An exposed leucine, set on a helix amid acidic side chains, marks this site on the phage head-tail connector protein from Bacillota. Its partner here is a 74-residue minibinder. All structures and binding effects described are computed, not measured, and may be mistaken.

Target sequence: MLEDIKILLGIRDDKEDNILRIYIRKAITAIRYYLNNDKFTDEYIKDNFQDAIIELVSTAYRNKDNKNIKAYTEGKQSITYKDNTNFTITEDVANLLPMPYGRFF

Starting binder: SPEHDRIVAAQGREWALNLLRGRLRAGTLDPLDSFYELRRFMRERGNNSYRAPLDVFRDTLAQARAEVAAEQAQ

Here is the predicted structure of the unmutated complex.
Amino acid sequence: MLEDIKILLGIRDDKEDNILRIYIRKAITAIRYYLNNDKFTDEYIKDNFQDAIIELVSTAYRNKDNKNIKAYTEGKQSITYKDNTNFTITEDVANLLPMPYGRFF
Amino acid sequence: SPEHDRIVAAQGREWALNLLRGRLRAGTLDPLDSFYELRRFMRERGNNSYRAPLDVFRDTLAQARAEVAAEQAQ
């Protein structure tokens, strides 16, 4: 999981391994709550829904890089990237997952 | 079906190898964007596996990098 994500993000050292492990854990947690089904344990999600984990982690990682742009506040353009979108199951992410249990969607 | 999944994975491997070789030779490879293109390609062809596009991409990227590196060394 971690090494595949590093390949996709072009990361070749281990300096960010700890933050990436945190992002992976957060992605798994967000997916588990979305699926709302006890058969989907954290281990099951890690092993079976890697596409959704990658989507959430890569988004958060690229948004982290864009944090340095948040200080760019020349008028109306300071709102380009929103920190509150990280680890949210958007429609694009939901399309990478099975139907959640008992949820109106 | 397992046979259909195997066919889609084989199509994805061939398509990904051609794409990745070209981008590596041109110096234009973005691995994440290329992975998203492969995932879309396989899904459009009926891929139902949440893991297969990543497995195909990892294997084909490694193969394409080895092939292009060998070409450039000779």

At the outset, binder residues Pro31, Leu32 and Phe35 of helix 2 and Phe57 of helix 3 gather around that leucine, target Leu8. Salt bridges join binder Asp30 to target Arg62 and binder Arg58 to target Asp4. Each mutant is made from the best design so far, the incumbent.

L61F is predicted to make the binder superior to the incumbent. In helix 3, leucine only grazes target Ile7, whereas the larger phenylalanine rests against it, presumably burying more nonpolar surface. Binder Phe35 also reaches target Ile54, and binder Tyr50 gains a backbone hydrogen bond with target Asp51. The edit is kept.

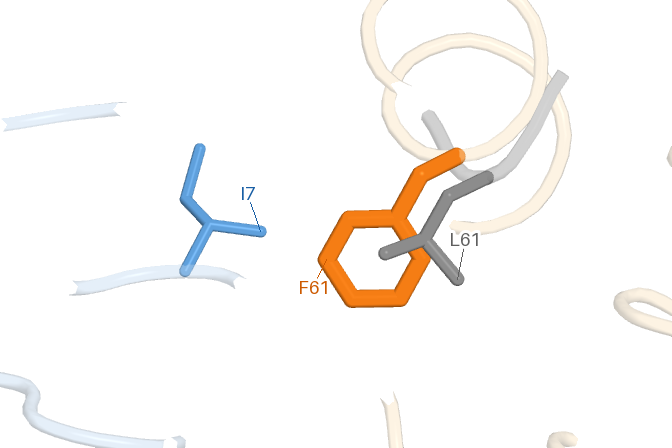
L61F beside target Ile7, with the old side chain gray, the new one orange and the target blue. The close-ups each come from a single predicted structure, whose polar contacts are dashed; the text counts only contacts that most of the models share.

Per the model, binding after Y50F/F57M moves sharply downward. In helix 3, Tyr50 lies against target Phe49, Leu96, Leu97 and Pro98, and Phe57 against target Leu8. The mutant has no reliable placement, so the lost hydroxyl and the lost ring cannot be judged separately.

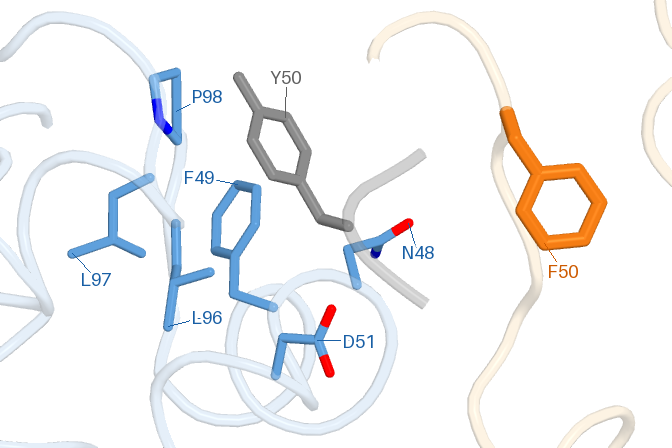
Y50F laid onto the earlier pose, with target Phe49, Asp51, Leu96, Leu97 and Pro98.

Consider F35M, which is expected to worsen binding greatly. The helix 2 ring covers target Leu8 and Ile54, and with methionine no convincing complex emerges. A flexible nonpolar chain is apparently no substitute for a broad, rigid face.

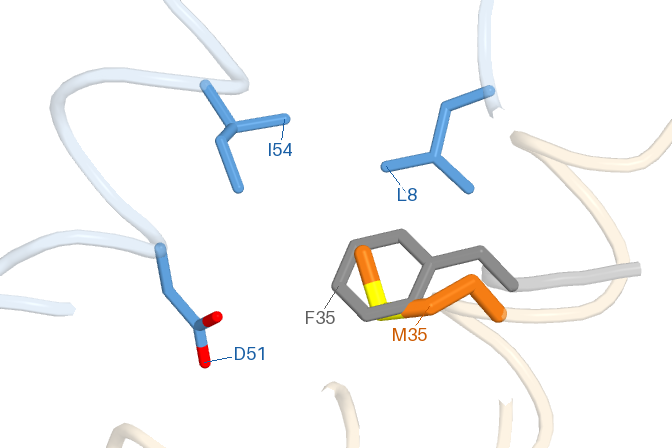
F35M with target Leu8, Asp51 and Ile54.

R39N yields a looser binder in the prediction. From helix 2, arginine pairs with target Glu55 and leans on target Leu96. The shorter, neutral asparagine instead hydrogen-bonds to target Asp51, probably a poor exchange, and binder Tyr50 loses its backbone bond to that aspartate.

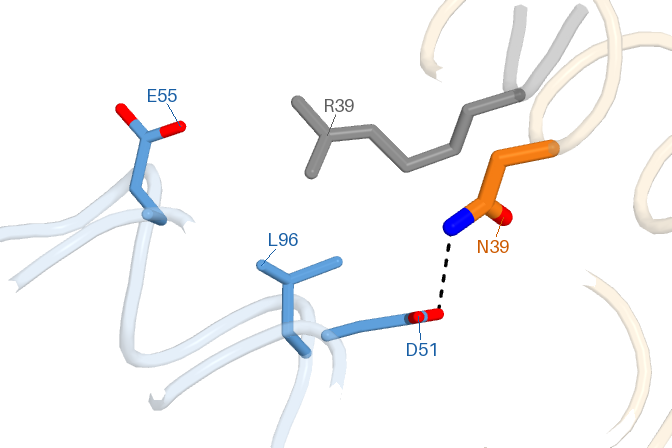
R39N with target Asp51, Glu55 and Leu96.

In terms of predicted binding, L32M leaves the binder about on par with the incumbent. Leucine, early in helix 2, touches target Leu8, Ser58 and Arg62 and shares a backbone hydrogen bond with Leu8. Methionine settles against target Leu8 and Leu9, perhaps offsetting the loss of that bond and of another between binder Tyr36 and target Ser58. Leucine stays.

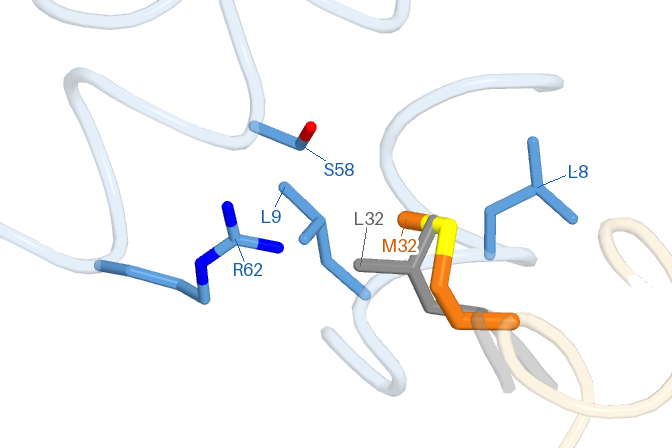
L32M with target Leu8, Leu9, Ser58 and Arg62.

After F35T, modelled binding falls steeply, and no dependable pose remains. Small, polar threonine probably cannot span target Leu8 and Ile54 as the ring does, and its branching is ill suited to a helix.

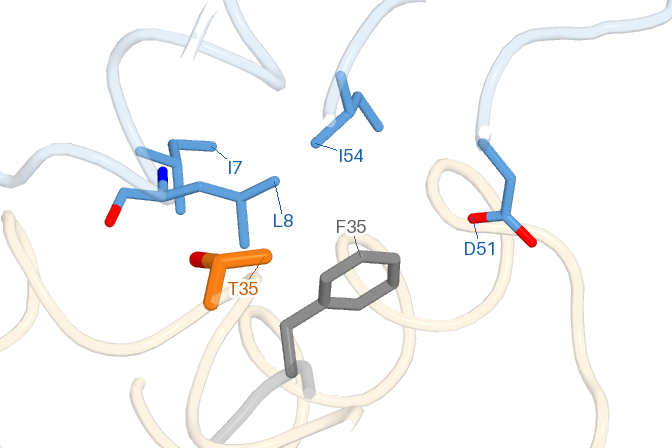
F35T laid onto the earlier pose, with target Ile7, Leu8, Asp51 and Ile54.

Take R58N, which is computed to weaken binding severely. The helix 3 arginine lies along target Asp4 and forms a salt bridge with it. Asparagine lacks both the charge and the reach, which may be why the mutant cannot be placed with confidence.

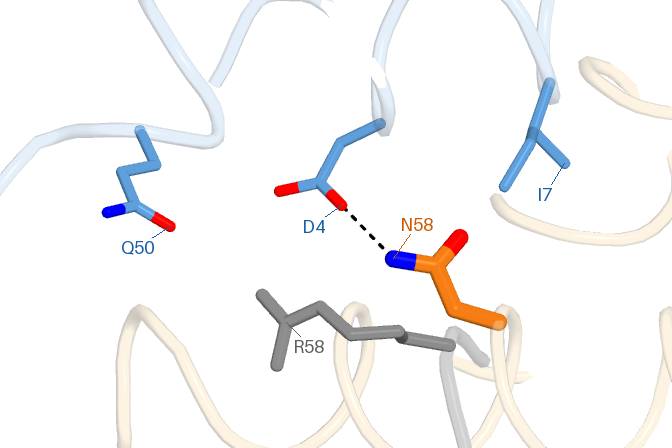
R58N with target Asp4, Ile7 and Gln50.

F35D/R58N yields a far looser predicted binder, with no settled pose. It removes the bridge to target Asp4 and puts a carboxylate where the ring met target Leu8 and Ile54. Burying charge is usually costly, but R58N alone is already damaging, so the share of F35D is unknown.

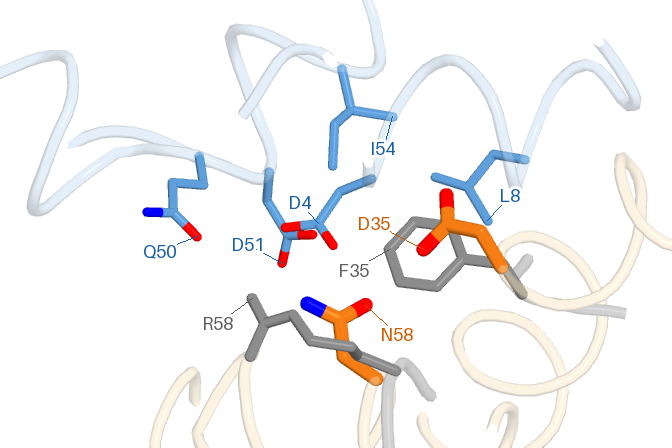
F35D/R58N laid onto the earlier pose, with target Asp4, Leu8, Gln50, Asp51 and Ile54.

R58E is predicted to make the binder far inferior to the incumbent. Glutamate reverses the charge facing target Asp4, plausibly turning attraction into repulsion, although there is no trustworthy complex to inspect.

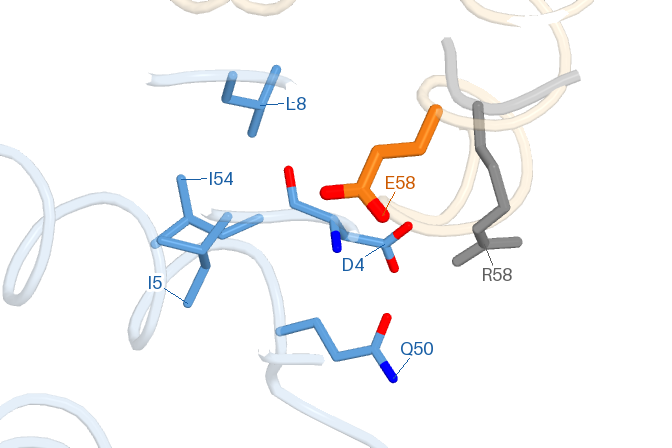
R58E laid onto the earlier pose, with target Asp4, Ile5, Leu8, Gln50 and Ile54.

Per the model, binding after D30E drops a long way. This loop aspartate only brushes target Arg62 in the incumbent, yet lengthening it by a methylene leaves the binder without a clear placement. The contacts do not explain so large an effect.

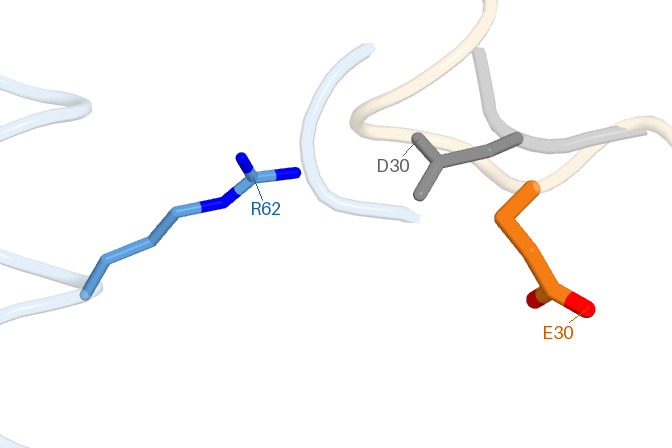
D30E laid onto the earlier pose, with target Arg62.

Consider P31I/R58N, which is expected to worsen binding greatly. Proline meets target Leu8 from the start of helix 2, and arginine pairs with target Asp4. The mutant finds no reliable pose, but neither does R58N alone, so little is learned about isoleucine.

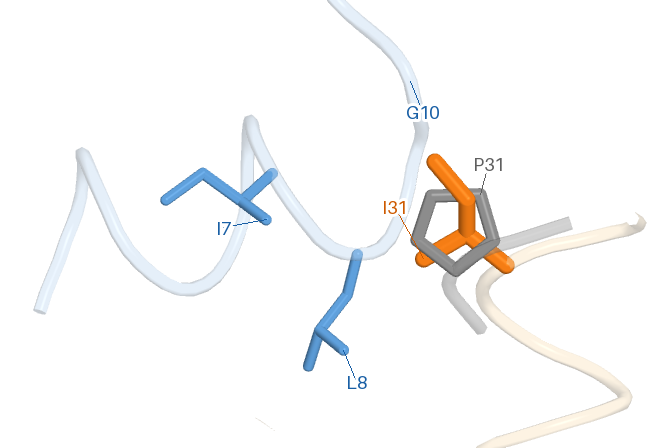
P31I with target Ile7, Leu8 and Gly10.

Y36H yields a much tighter binder in the prediction. Tyrosine in helix 2 hydrogen-bonds to target Glu55 and Ser58; histidine keeps only the bond to Glu55. Binder Arg39 gains a salt bridge with target Asp51, while binder Phe35 leaves target Ile54. The smaller ring may let the helix sit better against the acidic patch. This mutant becomes the incumbent.

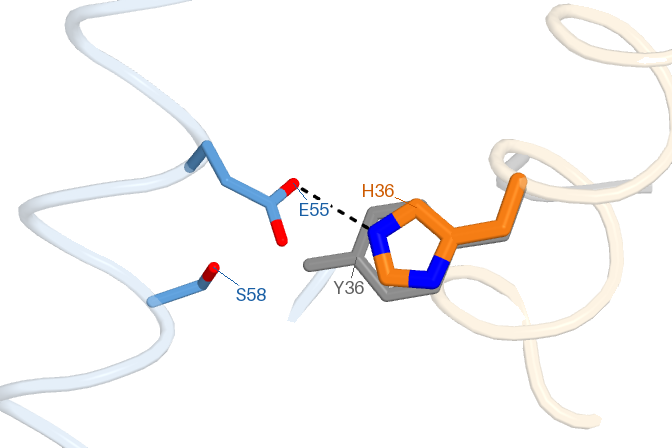
Y36H with target Glu55 and Ser58.

In terms of predicted binding, R39Y makes the binder far inferior to the incumbent. Arginine now bridges target Asp51 and Glu55 and touches target Leu96. Neutral, bulky tyrosine presumably cannot satisfy those carboxylates, and no credible pose results.

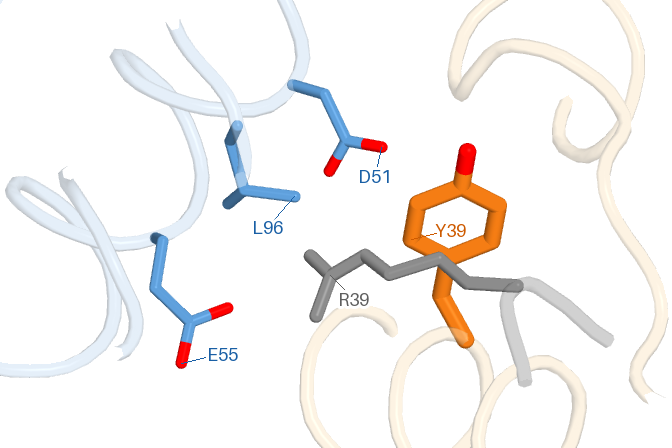
R39Y laid onto the earlier pose, with target Asp51, Glu55 and Leu96.

After A52S, computed binding moves downward. Neither residue makes steady contact with the target, so the interface offers no explanation. Serine's lower helix propensity might unsettle helix 3.

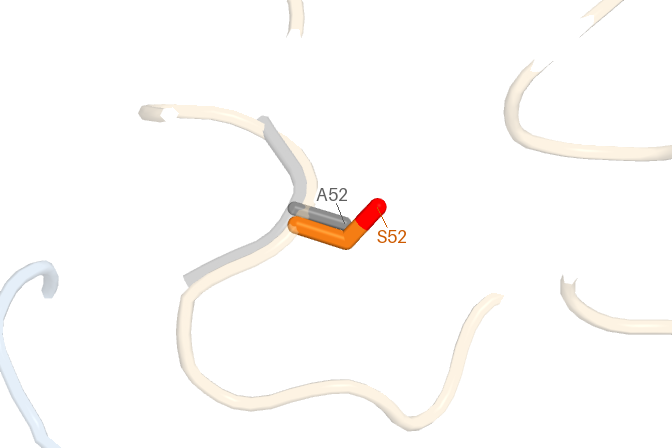
A52S, with no target residue near enough to draw.

Take H36Y/L54Y, which is predicted to weaken binding markedly. The restored Tyr36 bonds to target Ser58 rather than Glu55. In helix 3, Tyr54 keeps leucine's contacts with target Asp4, Gln50 and Ile54 and adds a hydrogen bond to Asp4. Binder Phe35 regains target Ile54, but binder Arg58 loses its bridge to Asp4. Tyr54 may compete for that carboxylate, though losing histidine could itself explain the decline.

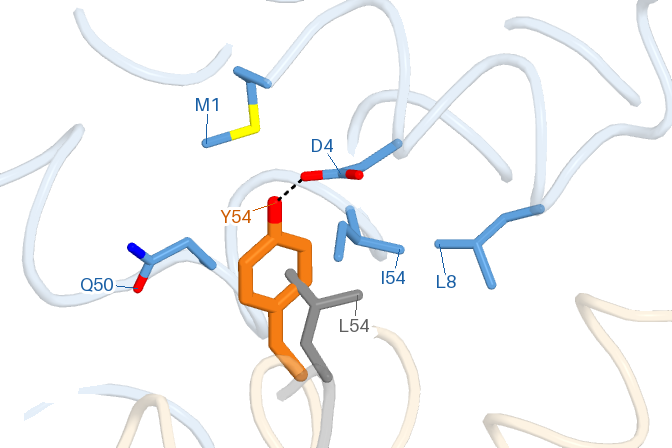
L54Y with target Met1, Asp4, Leu8, Gln50 and Ile54.

V56I/F61L yields a much tighter modelled binder, and both edits are carried forward. In helix 3, neither valine nor isoleucine at position 56 steadily touches the target, and the restored Leu61 merely skims target Ile7, where phenylalanine rested.

The gain seems to come from a shift in pose. Binder Asp33 now pairs with target Arg62, and binder Tyr50 lies against target Asp51. Binder Arg39 gives up its bridge to target Asp51 and its contact with Leu96 for a bridge to target Asp92, while binder Arg43 loses a hydrogen bond to the backbone of target Asn95. Neither edit can be credited alone.

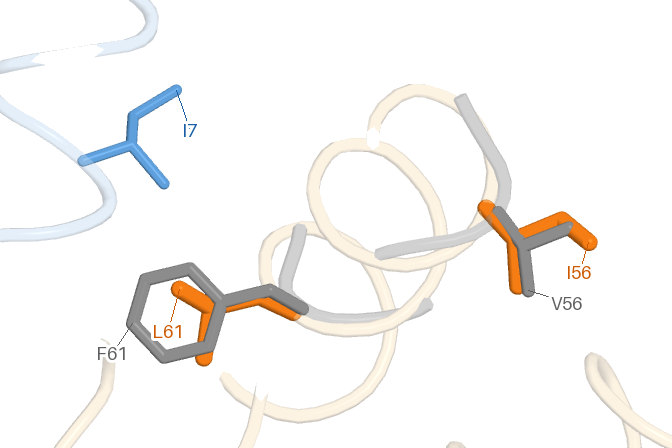
V56I/F61L with target Ile7, the old binder laid onto the new pose.

R51F/R58Y is predicted to make the binder far inferior to the incumbent. From helix 3, Arg51 bridges target Asp4 and Asp51, while Arg58 bridges Asp4 and touches target Ile7. Aromatic rings cannot replace those charges, a likely reason that no firm pose survives, though the edits' shares are unresolved.

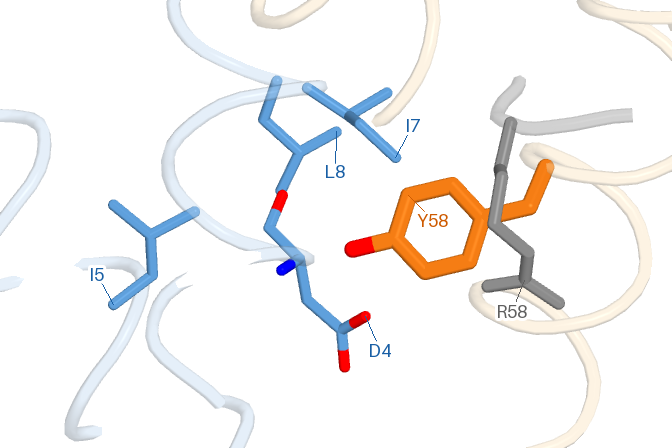
R58Y with target Asp4, Ile5, Ile7 and Leu8.

Per the model, binding after R58N, applied to the present incumbent, moves downward. A hydrogen bond to target Asp4 replaces the salt bridge, and contact with target Ile7 is lost. The penalty is milder than before, perhaps because binder Arg51 also engages Asp4.

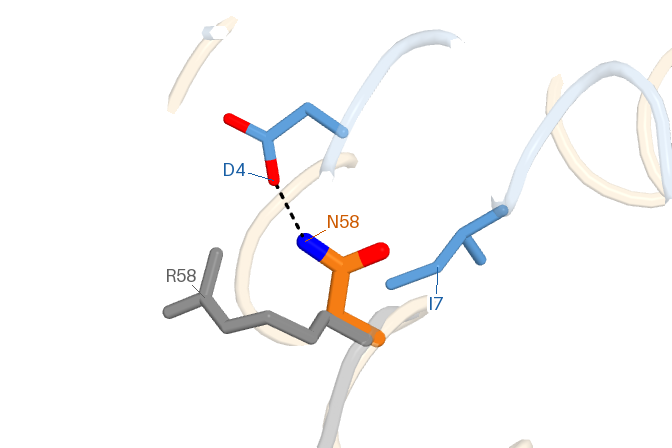
R58N with target Asp4 and Ile7.

The best design overall is the one produced by V56I/F61L. With position 61 back to leucine, it differs from the start by Y36H/V56I, and it is predicted to bind far better, through a confidently modelled interface.

Final binder: SPEHDRIVAAQGREWALNLLRGRLRAGTLDPLDSFHELRRFMRERGNNSYRAPLDIFRDTLAQARAEVAAEQAQ

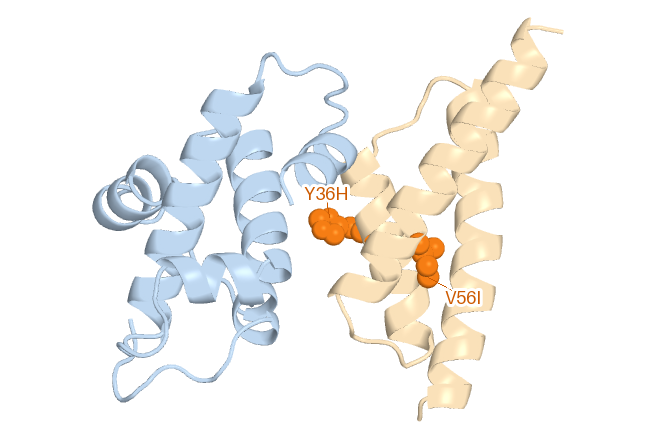
The final complex, target pale blue and binder pale orange, with the side chains changed by Y36H/V56I as orange spheres.

The predictions favor a nonpolar collar around target Leu8, built from binder Pro31, Leu32, Phe35, Leu54 and Phe57. Position 35 does best with phenylalanine among the residues tried, whereas position 32 tolerates methionine. Around the collar they favor complementary charge: binder Arg39 facing target Glu55 and Asp92, binder Arg51 and Arg58 facing target Asp4, and binder Asp30 and Asp33 facing target Arg62. Binder Tyr50 covers target Ile54 and Leu96 and hydrogen-bonds to target Glu55.

They also prefer histidine to tyrosine at binder position 36, and Ile56 together with Leu61, although none of these is a main contact in the final complex. They disfavor removing the ring at binder position 35, neutralizing Arg39, neutralizing or reversing Arg58, lengthening Asp30 and placing serine at position 52.